# Fitting a helical minibinder to MinC

This site on MinC, a probable septum site-determining protein from Listeriaceae, poses a problem of mixed chemistry. Its strands display greasy side chains close to charged residues and polar backbone groups. A binder has to cover that surface while compensating for any hydrogen bonds to water that it displaces.

Target sequence: MKKNVQIKGTKDGISIFLSDKASISELQQELTQLLADQKQNPYSGEKLEVQVQIGNRLFSEEEELEISTIIHENSQMEISAFYSNVMSKDEAKKWKENDQIFSMATIIRSGQVVQVPGDFLLIGDVNPGGQIRSNGNVFVLGNIKGIIHAGFEGNENAVVAGKFLYPSQVRIADKVYGFDSEDYKEVTETDLFSAFVNDAGEIVIDGIHKIRKIRPEISNFQGGR

Starting minibinder: SIEALLERIREGKRMLEAILLEYFWGDGVSQEDRQELRDEAIEILFEIARLGAQVAAEIARRQ

Predicted structure:
């Protein structure tokens, strides 16, 4: 069964996801099986570049070589990078510069925490008790009634955009802003706002158009910060 | 071809980014327009997922 190894579409192509809940040996067996089922005449005229996502762990050089060898010997795929949530600072910067925004269509429910390494687009709602964490900006097409934490690892320039409703809470880096019922008296169901940290180091909630002037780079989406 | 499928995936992602920009910063965007943009974004996300599955299947067929 291939439940620890998945191939998914991402920014510039395809990623191979290796579960960080599985041993290296289990990953090697499942990867070999997956690629054997997909092995074909290598003369398709096309090579596929892939990124290998390994979750909350690091591989040693030997482990990376073992995985790379399996992929190279059993497919036409070429690995562009190994990505880990525990990458070095320099590796994380390179990865983020090459990724597009990460997106999901879902409802974030009470007790759920979704964490992404870069800019995140949610098409859905964040219910009370639900939480999003991102190292970058967070954009929500839907109702925000939970916690949105942008710039989770310390980026104070991160922005949250969306429809803030009671009882939402916005966090940017180490700053926190909580909305109470009085903050919502003047807001309609159609109002969109941005949350950002001003020059005084405080979270400000303002109309959505102002942030483009303050953070012009916001439209350069980065999925792997 | 796999390259063609990947390009369609990239096109879908560019469309998502355009929808996001229109949703938040488009001129004269009504609430009804925002609902339509949201619905369109959902359809594009499903198409990207479907194309990703097709890439995986094409890789398997070539094995």
């Amino acid at each position: 069964m291939k439940k620890n190894v998945q191939i998914k579409g991402t920014k510039d192509g395809i990623s191979i996801f290796l579960s960080d809940k599985a041993s290296i040996s289990e990953l090697q067996q499942e990867l070999t099986q997956l690629l054997a089922d997909q092995k074909q005449n290598p003369y398709s005229g096309e090579k596929l570049e892939v990124q290998v996502q390994i979750g909350n762990r690091l591989f040693s050089e030997e482990e990376e070589l073992e995985i790379s060898t399996i992929i190279h010997e059993n497919s036409q795929m070429e690995i562009s990078a190994f990505y880990s949530n525990v990458m070095s600072k320099d590796e994380a910067k390179k990865w983020k510069e090459n990724d597009q925004i990460f997106s999901m269509a879902t409802i974030i429910r009470s007790g759920q925490v979704v964490q992404v390494p870069g800019d995140f687009l949610l098409i859905g709602d964040v219910n009370p008790g639900g939480q999003i964490r991102s190292n970058g900006n967070v954009f929500v097409l839907g109702n925000i009634k939970g916690i949105i934490h942008a710039g989770f690892e310390g980026n104070e320039n991160a922005v949250v955009a969306g429809k803030f409703l009671y009882p939402s809470q916005v966090r940017i880096a180490d700053k926190v802003y909580g909305f109470d019922s009085e903050d919502y008296k003047e807001v309609t169901e159609t109002d969109l706002f941005s949350a950002f940290v001003n020059d005084a180091g405080e979270i400000v909630i303002d109309g959505i158009h102002k942030i483009r002037k303050i953070r012009p780079e916001i439209s350069n989406f980065q999925g792997g910060r | 071809s796999i390259e063609a499928l990947l390009e369609r995936i990239r096109e879908g992602k560019r469309m998502l980014e355009a929808i996001l920009l229109e949703y938040f910063w488009g001129d004269g965007v009504s609430q009804e327009d925002r609902q339509e943009l949201r619905d369109e974004a959902i359809e594009i996300l499903f198409e990207i997922a479907r194309l990703g599955a097709q890439v995986a299947a094409e890789i398997a067929r070539r094995q």

Every structure and effect described here is computed by a prediction model, not measured.

The binder has 63 residues. Its first helix lays L20, Y23, F24 and W25 across a patch that includes target L121, F139, L141 and I208, while its second reaches target S103, A105 and I123. Each variant is compared with the reference, the best design so far.

## The middle of the first helix

How would L20->I change the binder's engagement with the target?

Result: It is predicted to strengthen engagement. Both side chains rest against target L121, F139 and F221, although the binder shifts and its L45 leaves target I123. Isoleucine branches closer to the backbone and may fit this patch better, but the contacts alone do not explain the gain. This variant becomes the reference.

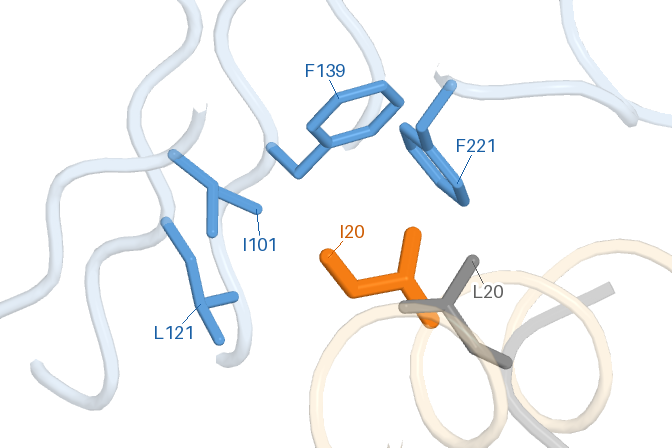
L20->I, with the old side chain in gray, the new one in orange, and target I101, L121, F139 and F221 in blue. Throughout, dashed lines are the polar contacts of just the one model drawn; the text follows the consensus of the predictions, so the two can differ.

Could E17->Y weaken the interaction with the target?

Result: Unlikely; it is predicted to strengthen it greatly. Glutamate touches target F221, whereas tyrosine lies against target I101 and D119 and hydrogen bonds to D119. Its ring can cover a greasy surface while its hydroxyl donates to an acid that glutamate would repel, which plausibly explains the gain. The binder moves, giving up contacts that include a hydrogen bond from its W25 to the backbone of target I208. Y17 is carried forward.

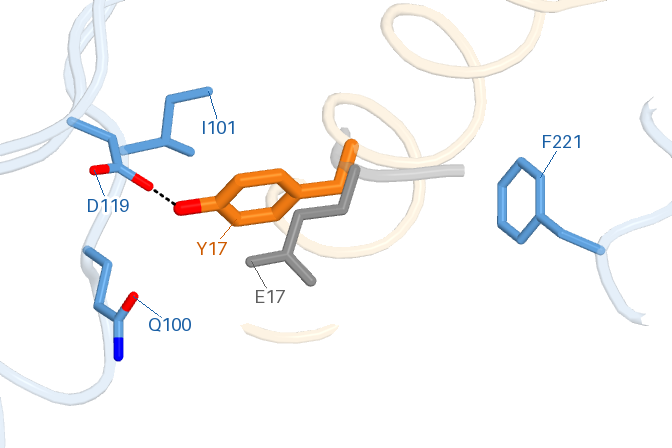
E17->Y beside target Q100, I101, D119 and F221.

## Along both helical faces

What's the binding outcome of L21->A with I42->R?

Result: A predicted reduction. Alanine loses the leucine's contact with target F221, and position 42 trades target I123 for A105. As the binder resettles, its Y17 loses the hydrogen bond to target D119 and its W25 leaves target F139. Either swap could be responsible, and neither is kept.

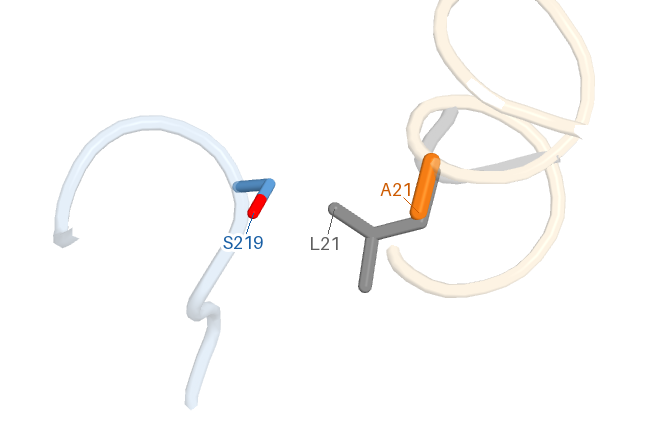
L21->A near target S219, with the old binder overlaid on the new pose.

How would K13->N affect engagement?

Result: Predicted engagement is about the same. Asparagine keeps the lysine's contacts with target D99 and I101 and adds a hydrogen bond to the D99 backbone. That bond may merely replace one to water. The reference keeps K13.

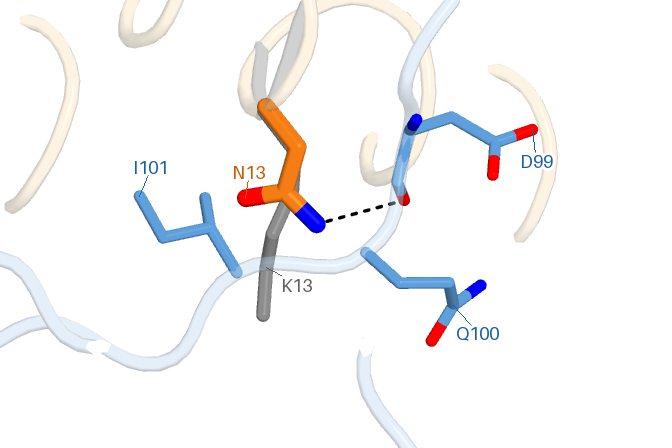
K13->N near target D99, Q100 and I101, with the old binder overlaid on the new pose.

Could W25->N with D33->E weaken the interaction?

Result: Yes, the prediction is weaker binding. Tryptophan nestles against target F139, A161 and I208. In a shifted pose, asparagine only hydrogen bonds to target R212, which the tryptophan's backbone already does. Binder position 33 has no steady contact in either form, so lost hydrophobic packing is the likelier cause, though the pair cannot prove it. The reference stands.

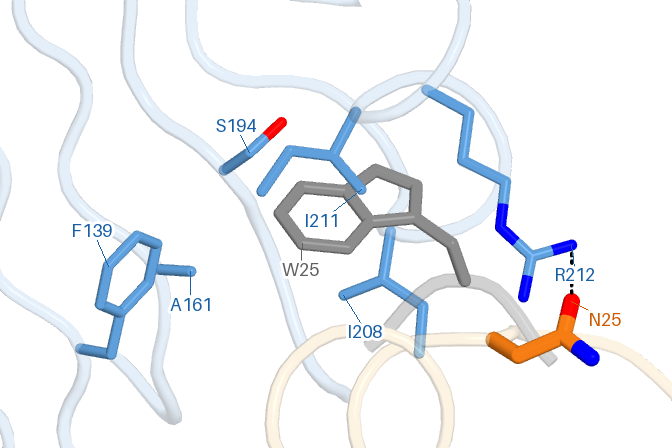
W25->N among target F139, A161, I208 and R212.

What's the binding outcome of I20->E?

Result: A large predicted reduction. Glutamate still touches target F139 and forms a salt bridge with target R225, but it loses L121. The binder shifts, and its Y17 loses both the packing against target I101 and the hydrogen bond to D119. A charge on this greasy patch probably costs more than the salt bridge returns. I20 stays.

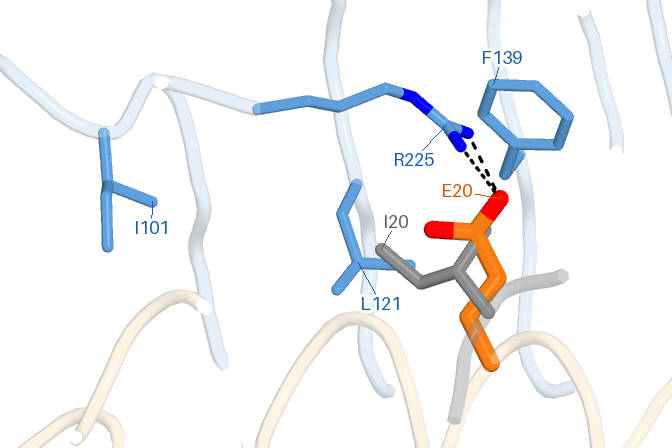
I20->E with target I101, L121, F139 and R225.

How would I42->R with L45->T change engagement?

Result: The pair is predicted to strengthen it. Arginine again exchanges target I123 for A105. Threonine gives up the leucine's contact with target A105, keeps S103 and M104, and hydrogen bonds to S103. Binder A41 now covers target I123, and binder F46 reaches A105. A small hydroxyl side chain plausibly suits the nearby serine, but neither swap is tested alone. Both enter the reference.

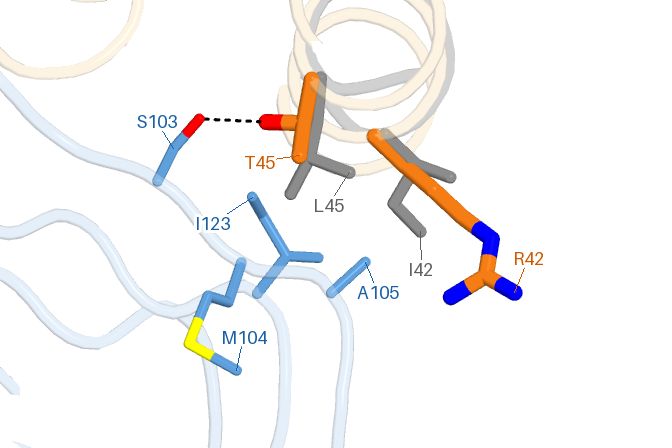
L45->T and I42->R near target S103, M104, A105 and I123, with the old binder overlaid on the new pose.

## Around target I123 and the D99 loop

Could R38->H weaken the interaction?

Result: Unlikely; it is expected to stay similar. Arginine leans on target I123 and L141 and hydrogen bonds to the L141 backbone. Histidine keeps the packing without the bond, suggesting that the bond adds little. R38 remains.

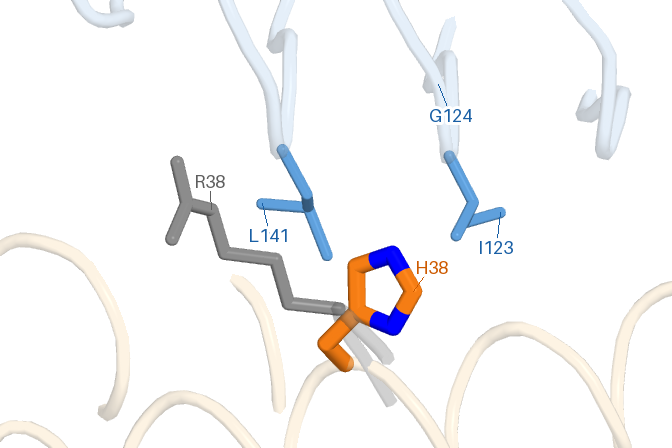
R38->H beside target I123, G124 and L141.

What's the binding outcome of K13->D with A41->E?

Result: A computed reduction. Aspartate still touches target I101 but loses the lysine's hydrogen bond to its backbone, along with the contact to target D99. Glutamate extends beyond the alanine's partner, target I123, to L121 and L141. Repulsion from D99 or a charge among greasy residues could each explain the loss. Neither swap is kept.

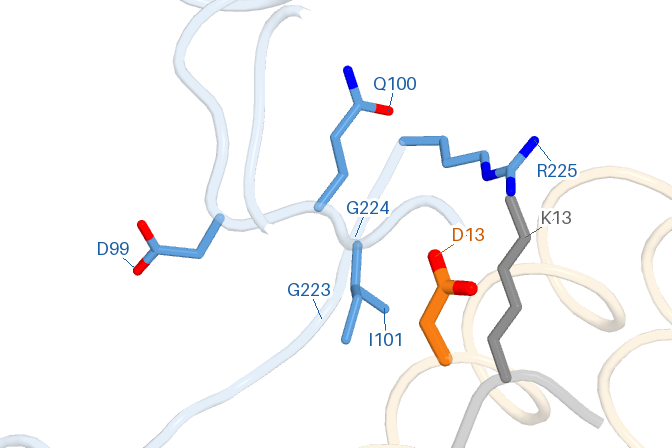
K13->D with target D99, Q100, I101 and R225.

How would R38->L change engagement?

Result: It leaves modelled engagement essentially unchanged. Leucine's side chain cannot hydrogen bond to the target backbone, but it covers I123 and L141, probably much as the arginine's carbon chain does. The reference stands.

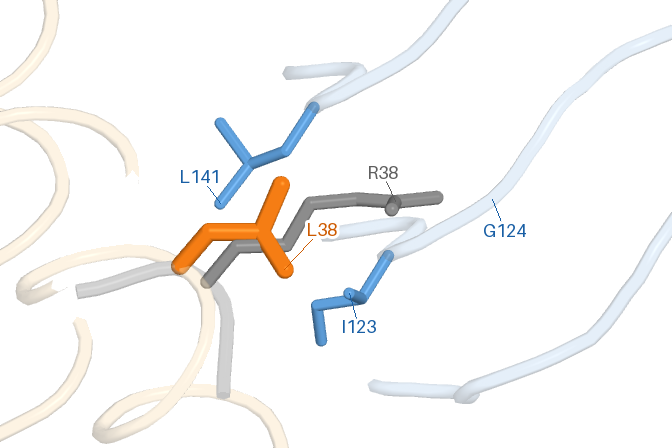
R38->L against target I123, G124 and L141.

Could R38->M weaken the interaction?

Result: Unlikely; predicted binding is similar. Flexible, nonpolar methionine also keeps target I123 and L141 while dropping the hydrogen bond. Binder L21 picks up target F221 with no evident benefit, and the swap is set aside.

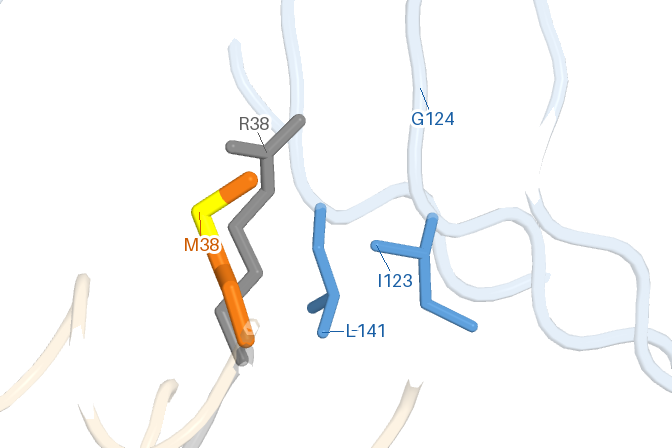
R38->M next to target I123, G124 and L141.

## The flanks of the hydrophobic patch

What's the binding outcome of R10->N with L21->F?

Result: No meaningful shift is predicted. The shorter asparagine loses the arginine's contact with target D99. Binder L21 touches target W95 in the current reference, while phenylalanine meets R212 instead. These contacts may be minor, or the effects may cancel. Neither swap is carried forward.

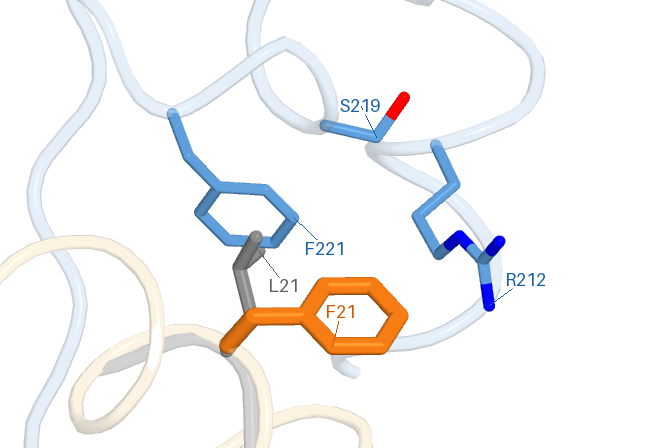
L21->F near target R212, S219 and F221, with the old binder overlaid on the new pose.

How would Y23->F change engagement?

Result: Computed engagement stays about level. Either ring sits against target L141 and L192, so the hydroxyl appears dispensable, even though binder R38 slips off target I123. The reference keeps Y23.

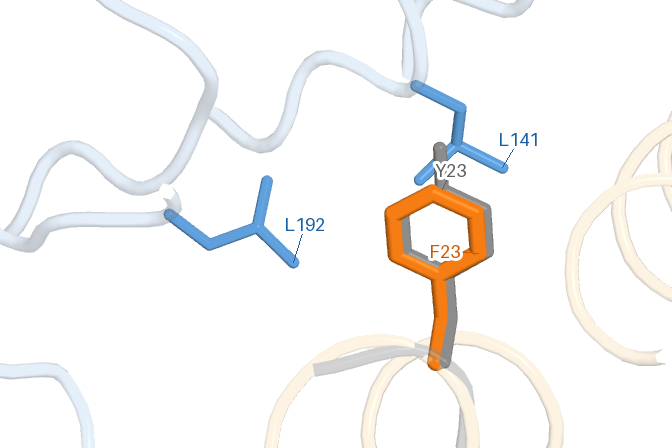
Y23->F beside target L141 and L192, with the old binder overlaid on the new pose.

Could F46->L weaken the interaction?

Result: Unlikely; little change is expected. Phenylalanine touches target A105, and the smaller leucine finds no steady partner. Binder R42 also covers A105, which may make the ring redundant. F46 stays.

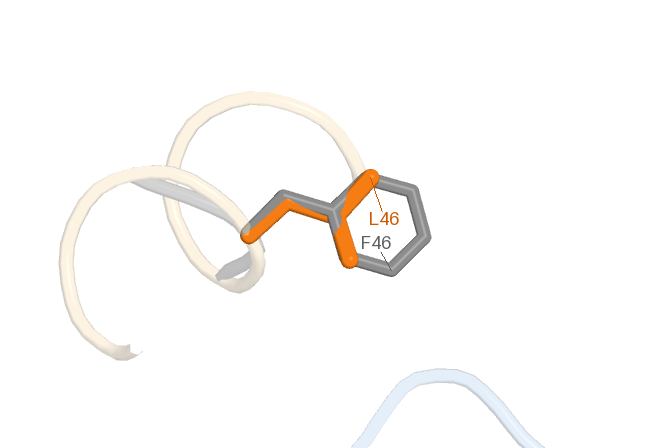
F46->L, with the old binder overlaid on the new pose and no target residue close enough to draw.

What's the binding outcome of A18->W?

Result: No real shift in predicted binding. Alanine only grazes target K96, and tryptophan makes no lasting contact, so its bulk presumably finds no surface to settle on. The reference is unchanged.

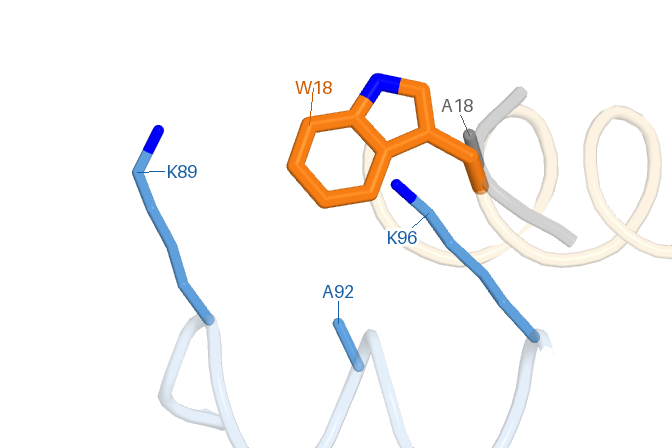
A18->W with target K89, A92 and K96.

How would L21->W with R38->S change engagement?

Result: The pair leaves predicted engagement much the same. Tryptophan loses the leucine's contact with target W95. Serine merely brushes target I123 and L141 and lacks the arginine's hydrogen bond. Unless the swaps offset each other, even the packing at these positions contributes little. Neither is kept.

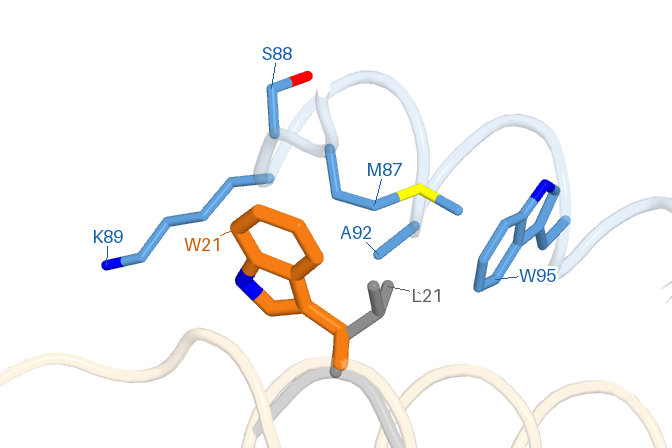
L21->W with target M87, K89, A92 and W95.

Could R38->I weaken the interaction?

Result: Unlikely; the modelled interaction is similar. Isoleucine touches target L141 but loses both I123 and the backbone hydrogen bond, again suggesting a tolerant position. R38 stays.

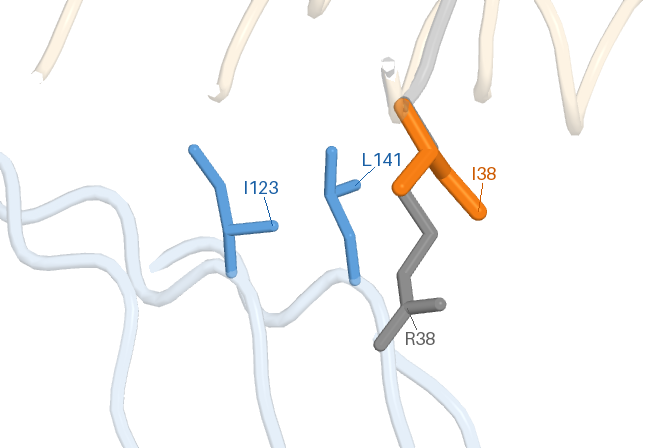
R38->I near target I123 and L141, with the old binder overlaid on the new pose.

## The whole interface

The best design combines L20->I, E17->Y, I42->R and L45->T. It is predicted to bind far better than the start, and its interface is modelled with confidence.

Final sequence: SIEALLERIREGKRMLYAIILEYFWGDGVSQEDRQELRDEAREITFEIARLGAQVAAEIARRQ

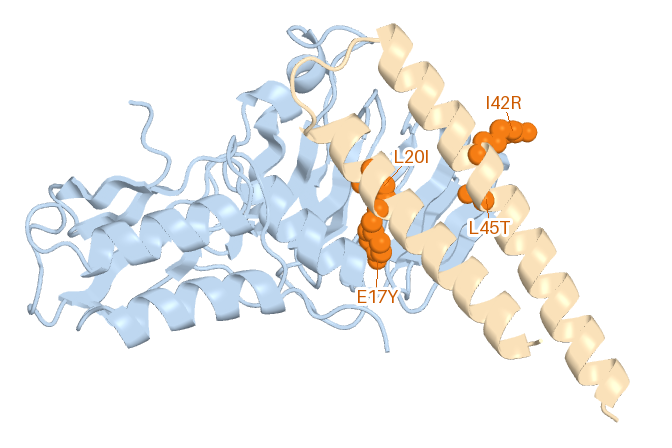
The final complex, with the target in pale blue, the binder in pale orange and the side chains that differ from the start as orange spheres.

The predictions favor a hydrophobic face on the first helix, with polar partners at its edge. The clearest preferences are tyrosine at binder position 17, covering target I101 and hydrogen bonding to D119 and N98, and isoleucine at 20, against target L121 and F139. Binder F24 and W25 extend this face toward target I208, although F24 is never varied and the case for a large ring at 25 rests on a paired swap. Either tyrosine or phenylalanine serves at 23.

On the second helix, the predictions favor R42 and T45 together, with arginine against target A105 and threonine hydrogen bonding to S103. Binder position 38 accepts varied side chains, and the swaps at 18 and 46 make little difference.

Above all, the predictions argue against glutamate at binder position 20. With less certainty, because these swaps come in pairs, they also disfavor acids at 13 and 41, a small polar residue at 25, and alanine at 21 alongside R42.